Interviewer: The target is a GNAT family N-acetyltransferase: MGTTTSSFVSSNFDAPAVFETDEYRLRMLTVNDVVKDFDAVMTSADHLKGIFPPPSSWPEGLTLEQDLIDLGWHQKEFQRRTSFAYTMVSLDESRCLGCVYFYPSDRQGYDAYALLWARQSELASGLEERLLADVRQWLTDAWPFKSVGFPGRDISWSEWFALPDIADSSN

The starting minibinder is: MELLERLLAEAKEILDKLDNGHGDPDQKEELRNGAKSAKAAFLKEFKRLRKEGTVPKADIDKIEAEFRAVYEQFMAHFLH

Modelled complex:
């Protein structure tokens, strides 16, 4: 029986349209981003292996068409408020620099979980570390979550999936 | 145990459809909803059987581990 009993965010919460620093902008990831996104992803493949949980091999074998389909899914999710994917772009919008994703958690103790990456060519300058620090603060400042997990960073994916499910009546 | 086995088989069927799918977002959403429903039903029956104590705990824990592994693979389809 599929009954929707709660939403990821309350109807009164509007996800921020933009988060901007002096070096980048986060804004909704849309199908219009496919060329820039594909470029960033496929020139970062070695770095990106393993950011999503096993058995994912993403982005191995990704085509432009499949990336477009994936972006359409993310855009729909954002508009329906069921998950929020932001592209990180240069301030002039000419380059995709990375991506940030917020998902509803089904693990007890966490309201949401977040994934993120910066394109490989920007790693030596520390961009991904700055993005991570900015996103941790942004989640605290502008989002309604009390506890956000970072599987693959703060906790392994294996440990994440071992946490009790929220559907499980914890006693 | 029969219900847990049927729900595991249902979850495996959903995963197979996702693995072999063509990226149709309506089908993908429908499969996600089905998997969530199966998980909810699985967890409810798992807890009932554990509390009831009429089935060996090892058998219940084994099938729960199998279901969880399938569900983890399923969830990967929605993260990229």
């Amino acid at each position: 029986m599929g009954t929707t009993t709660s939403s990821f965010v309350s109807s009164n919460f509007d996800a921020p349209a933009v988060f901007e620093t002096d070096e980048y902008r986060l804004r909704m990831l849309t199908v219009n981003d496919v060329v820039k996104d594909f470029d960033a992803v496929m020139t970062s493949a070695d770095h990106l292996k393993g950011i999503f949980p096993p058995p994912s091999s993403w982005p191995e074998g990704l085509t432009l068409e499949q990336d477009l389909i994936d972006l359409g899914w993310h855009q729909k999710e954002f508009q329906r408020r069921t998950s929020f994917a932001y592209t990180m772009v240069s301030l002039d919008e000419s380059r995709c620099l990375g991506c940030v994703y917020f998902y509803p958690s089904d693990r007890q103790g966490y309201d949401a979980y977040a994934l993120l990456w910066a394109r490989q060519s920007e790693l030596a300058s520390g961009l991904e570390e700055r993005l991570l620090a900015d996103v941790r603060q942004w989640l605290t400042d502008a989002w309604p979550f009390k506890s956000v997990g970072f599987p693959g960073r703060d906790i392994s994916w294996s440990e994440w999936f071992a946490l009790p499910d929220i559907a499980d009546s914890s006693n | 145990m029969e219900l847990l086995e049927r729900l595991l088989a249902e979850a495996k069927e959903i995963l197979d459809k996702l693995d072999n799918g063509h990226g149709d977002p309506d089908q993908k959403e429908e499969l996600r909803n089905g998997a969530k429903s199966a998980k909810a039903a699985f967890l409810k029956e798992f807890k009932r059987l554990r509390k009831e104590g009429t089935v060996p705990k090892a058998d219940i824990d084994k099938i729960e581990a199998e279901f969880r592994a399938v569900y983890e693979q399923f969830m990967a389809h929605f993260l990229h």

All structures and binding effects here are computed predictions, not laboratory measurements.

If the binder's arginine 32 to histidine is the only swap, does binding stay the same?

Designer: No, it is predicted to increase, making this the running best. Both side chains reach from the binder's second helix to target Trp73. Histidine gives up a salt bridge to target Glu77 but removes a positive charge near target Lys76, which may relieve repulsion. Binder Lys28 and Glu29 also gain salt bridges to target Asp70 and Arg80, respectively.

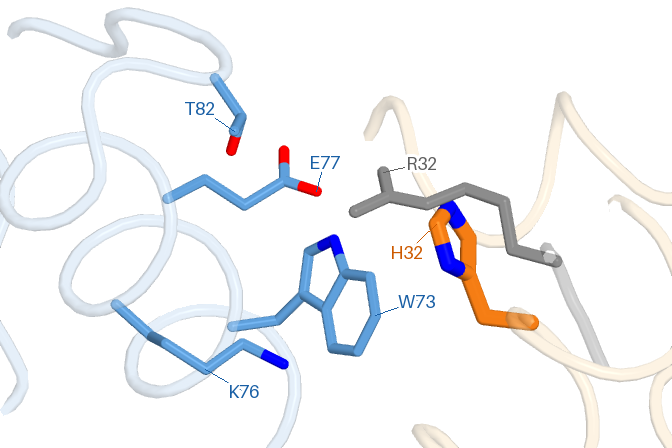
Arginine 32 to histidine, with the old side chain gray, the new one orange, and target Trp73, Lys76 and Glu77 blue. Only one of the repeated predictions is pictured each time, with dashes for its possible hydrogen bonds; the text follows the consensus of the predictions, so the two can differ.

Interviewer: Does glutamate 29 to methionine plus arginine 68 to methionine make a stronger partner than the running best?

Designer: No, a far weaker one is predicted, with no reliable placement on the target. Binder Glu29 pairs with target Lys76 and Arg80, and binder Arg68, on the third helix, with target Asp168. Uncharged methionines cannot replace those salt bridges.

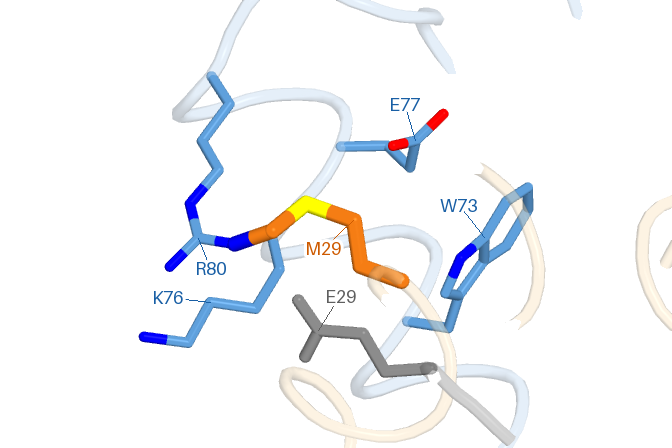
Glutamate 29 to methionine, with target Trp73, Lys76 and Arg80.

Interviewer: Is glutamate 72 to glutamine with histidine 80 to lysine enhancing, neutral or detrimental?

Designer: Detrimental to predicted affinity. Binder position 72 still touches target Phe161. At the binder's tail, lysine keeps histidine's contacts with target Phe52 and Trp58 but loses its hydrogen bond to Trp58. That may contribute, though neither swap is isolated.

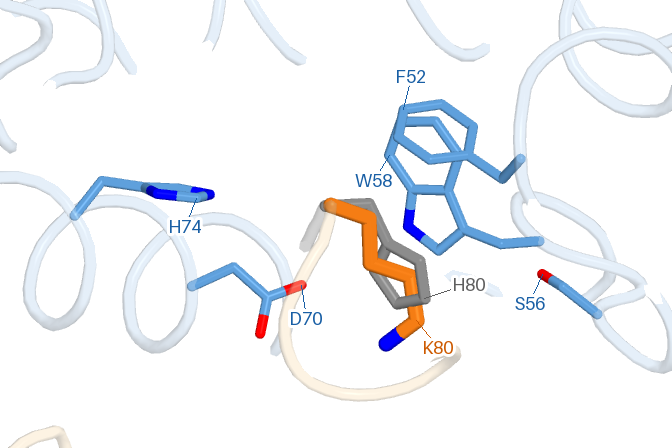
Histidine 80 to lysine, with target Phe52, Trp58 and His74.

Interviewer: How does lysine 39 to alanine with phenylalanine 78 to histidine fare?

Designer: Far worse in the prediction, which finds no convincing bound arrangement. Binder Lys39 forms salt bridges with target Asp106 and Asp165, while binder Phe78 rests against target Trp73. Alanine removes the charge and histidine is more polar, so either could be responsible.

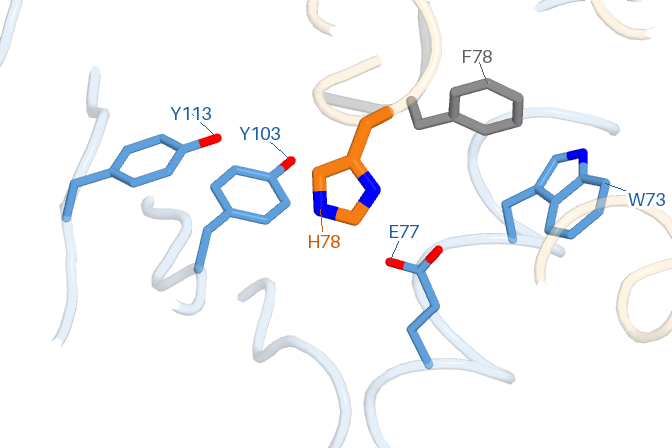
Phenylalanine 78 to histidine, with target Trp73, Tyr103 and Tyr113.

Interviewer: Tighter or looser after tyrosine 71 to asparagine and glutamine 73 to lysine?

Designer: Much looser, as modelled. Binder position 71 loses a glancing contact with target Asp106, and binder position 73 mostly withdraws from target Pro55. Such small changes don't explain so large a drop.

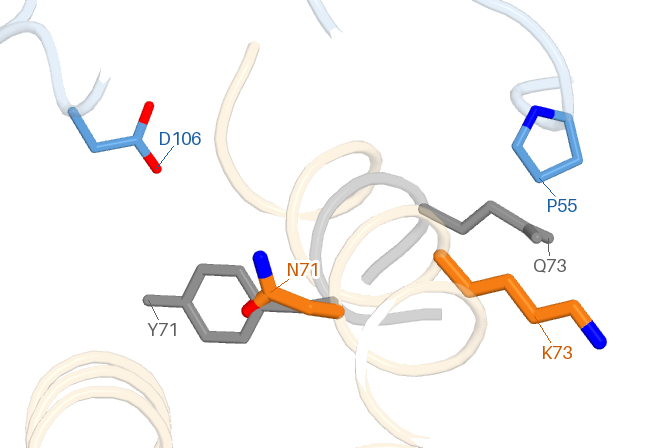
Glutamine 73 to lysine and tyrosine 71 to asparagine, with target Pro55 and Asp106.

Interviewer: Would binding remain the same with histidine 22 to asparagine and leucine 43 to phenylalanine?

Designer: Yes, predicted binding is about the same, so neither is kept. Binder loop position 22 loses a faint contact with target Gln66, and phenylalanine lies against target Ala167 as leucine does. The larger ring appears to add little.

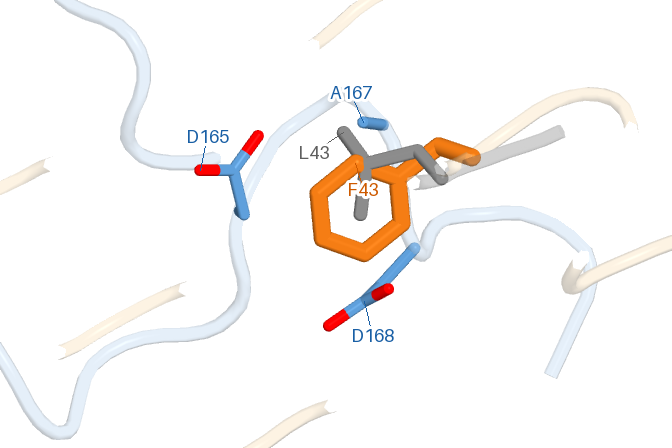
Leucine 43 to phenylalanine, with target Asp165, Ala167 and Asp168.

Interviewer: Does arginine 68 to methionine alone give the target a stronger partner?

Designer: No, a weaker one is expected. The swap removes a like charge near target Arg107, but losing the salt bridge to target Asp168 apparently matters more. The drop is smaller than when binder Glu29 also becomes methionine, suggesting that glutamate contributes too.

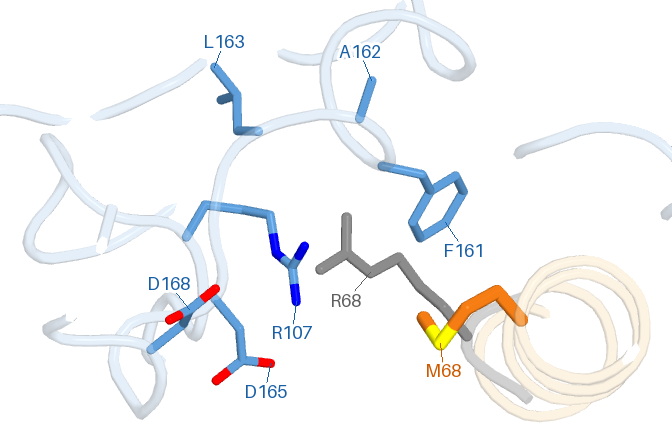
Arginine 68 to methionine, with target Arg107, Asp165 and Asp168.

Interviewer: How would you classify glutamate 72 to arginine?

Designer: Neutral for computed affinity, so glutamate stays. Both side chains lean on target Phe161, and the sign of the charge seems unimportant here. Meanwhile, binder His80 trades its hydrogen bond with target Trp58 for one with target Asp70.

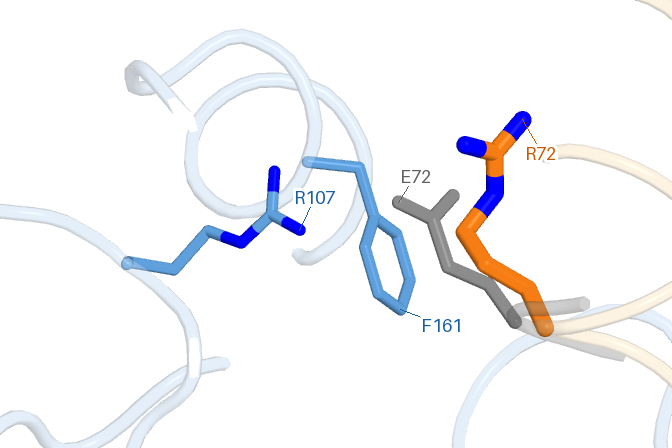
Glutamate 72 to arginine, with target Arg107 and Phe161.

Interviewer: How does the round with glutamate 72 to valine and leucine 79 to lysine go?

Designer: It is predicted to fare far worse. Valine still meets target Phe161. Binder Leu79 nestles among target Phe52, Pro53 and Tyr103, whereas lysine loses both the Phe52 contact and the backbone hydrogen bond to Tyr103. A charge in this hydrophobic patch is the likelier cause, though valine's part isn't separated.

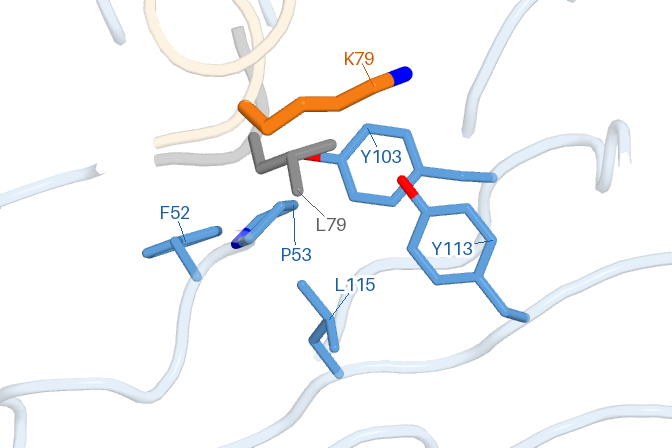
Leucine 79 to lysine, with target Phe52, Pro53 and Tyr103.

Interviewer: Tighter or looser after glycine 23 to valine and proline 25 to leucine?

Designer: Tighter in the prediction, and both join the running best. Binder Val23, in a loop, only grazes target Ile69. Binder position 25 shifts from Ile69 to target Gly72 and Trp73. Leucine's longer nonpolar side chain may cover that surface better, but the credit belongs to the pair.

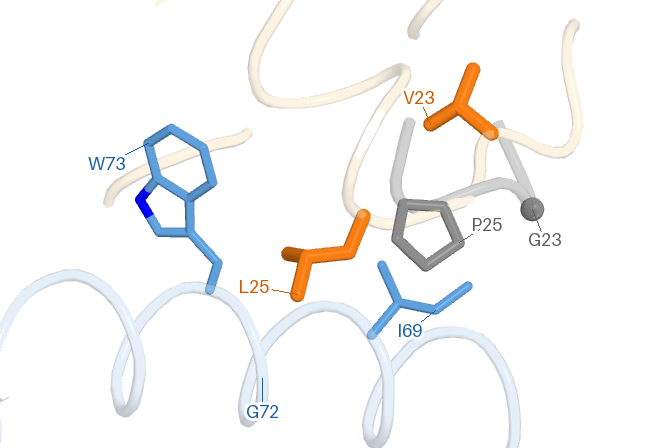
Proline 25 to leucine and glycine 23 to valine, with target Ile69, Gly72 and Trp73.

Interviewer: With lysine 28 to arginine and glutamate 29 to aspartate, would binding stay the same?

Designer: No, it is expected to decrease. Arginine preserves the salt bridge to target Asp70, and aspartate keeps the one to target Arg80 while adding another to target Lys76. Binder Leu79 loses touch with target Leu115, but the contacts offer no clear explanation.

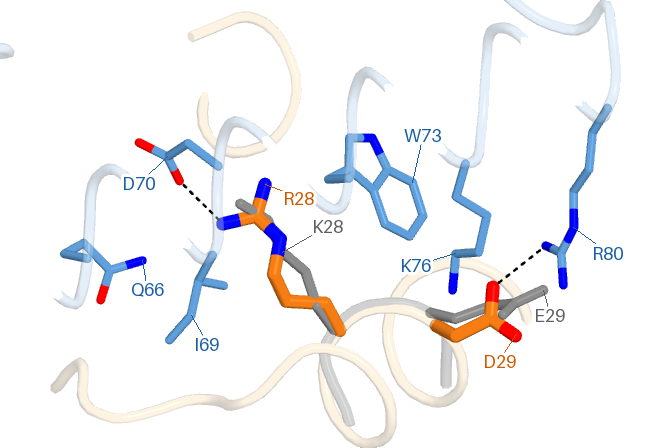
Lysine 28 to arginine and glutamate 29 to aspartate, with target Asp70, Trp73, Lys76 and Arg80.

Interviewer: Does histidine 32 to tyrosine make a stronger partner?

Designer: No, a roughly equivalent one as modelled, so histidine stays. Either ring lies against target Trp73, consistent with this spot suiting an aromatic side chain without arginine's full positive charge.

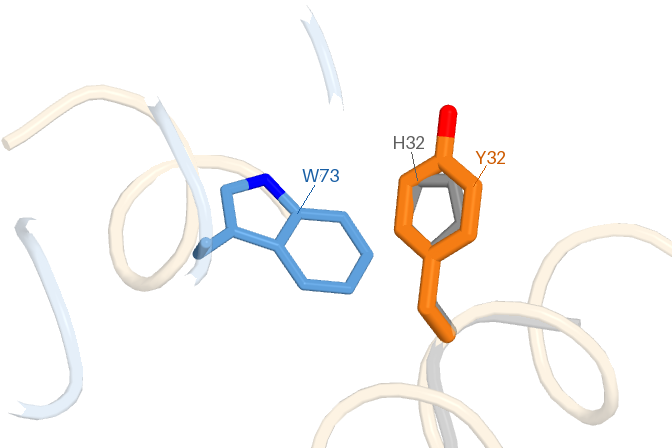
Histidine 32 to tyrosine, with target Trp73.

Interviewer: Is glutamate 29 to aspartate by itself enhancing, neutral or detrimental?

Designer: Neutral in the prediction, and it isn't kept. The shorter acid retains target Trp73 and Arg80, and its extra salt bridge to target Lys76 brings no evident gain. That points to binder Arg28, alone or in combination, as the trouble in the paired round.

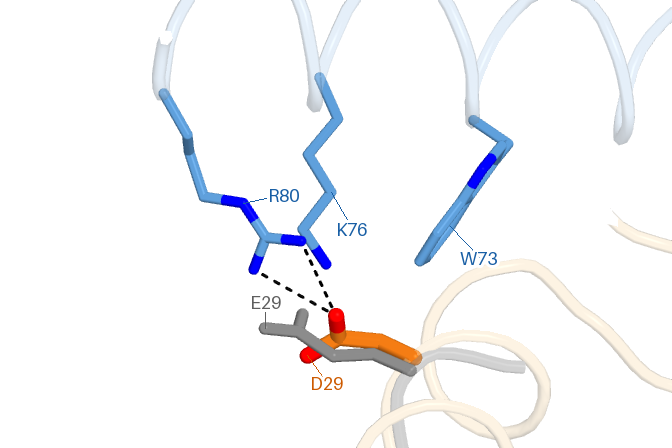
Glutamate 29 to aspartate, with target Trp73, Lys76 and Arg80.

Interviewer: How does valine 23 to proline with phenylalanine 74 to alanine fare?

Designer: Better in computed binding, so both enter the running best. Proline, like valine, only brushes target Ile69, and binder position 74 has no consistent target contact before or after. Binder His22 gains a hydrogen bond to target Gln66. Proline may steady that loop, but neither swap is tested alone.

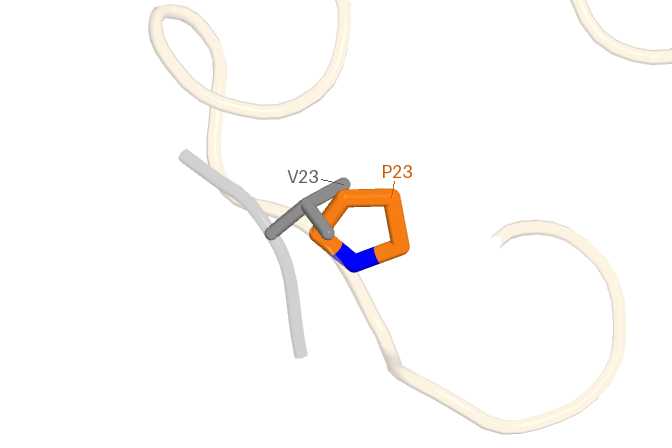
Valine 23 to proline, with no target residue near enough to be drawn.

Interviewer: On this running best, tighter or looser after leucine 43 to phenylalanine?

Designer: Neither, really, by prediction, so leucine remains. It skims target Asp165 and Ala167, whereas phenylalanine settles against target Asp168. Again, extra bulk beside this acidic stretch seems to offer little.

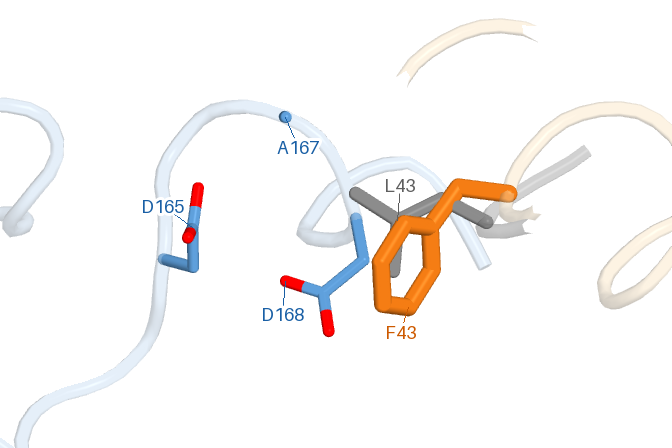
Leucine 43 to phenylalanine, with target Asp165, Ala167 and Asp168.

Interviewer: Would phenylalanine 78 to aspartate and histidine 80 to tryptophan leave binding unchanged?

Designer: No, predicted binding falls sharply, and the binder's placement becomes uncertain. Aspartate puts a charge where a ring meets target Trp73. Tryptophan may be too bulky for histidine's place against target Phe52 and Trp58. Either or both could be at fault.

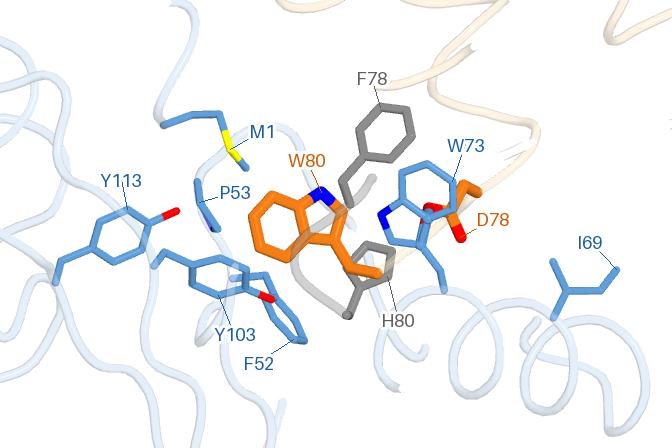
Histidine 80 to tryptophan and phenylalanine 78 to aspartate, with target Phe52, Trp73 and Tyr103.

Interviewer: Do lysine 51 to tyrosine and phenylalanine 78 to leucine give a stronger partner?

Designer: No, a weaker one is predicted. Binder position 51 makes no lasting target contact either way. Leucine still reaches target Trp73 but may match its broad ring less well than phenylalanine does, although an indirect effect of the tyrosine remains possible.

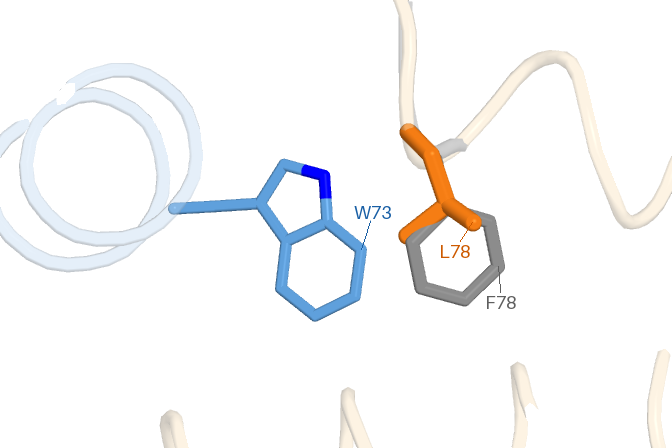
Phenylalanine 78 to leucine, with target Trp73.

Interviewer: Which design ranks best overall?

Designer: The one carrying proline 23, leucine 25, histidine 32 and alanine 74. Its predicted binding is far better than the start's, with a confidently modelled interface: MELLERLLAEAKEILDKLDNGHPDLDQKEELHNGAKSAKAAFLKEFKRLRKEGTVPKADIDKIEAEFRAVYEQAMAHFLH

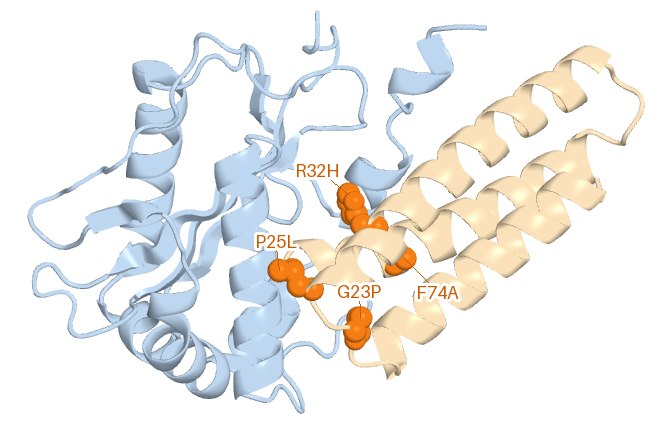
The final complex, with the target pale blue, the binder pale orange and side chains that differ from the start as orange spheres.

Interviewer: What does this target want from a binder?

Designer: The predictions favor surrounding target Trp73 with rings and nonpolar surface: binder Leu25, histidine or tyrosine at 32, and Phe78. At the tail, they favor binder Leu79 against target Phe52, Pro53, Tyr103 and Leu115, and binder His80 against target Phe52 and Trp58.

They also favor complementary charges: binder Lys28 for target Asp70, an acid at binder position 29 for target Arg80, binder Lys39 for target Asp106 and Asp165, and binder Arg68 near target Asp168, though that last pairing isn't among the final design's contacts. Binder position 43 tolerates phenylalanine, and 72 tolerates arginine.

In the binder, the predictions argue against arginine at 28 or 32, removing the charge at 29, 39 or 68, lysine at 79, and replacing Phe78, His80 or the Tyr71 and Gln73 pair. Most of those warnings come from paired swaps, so each residue's share is an inference.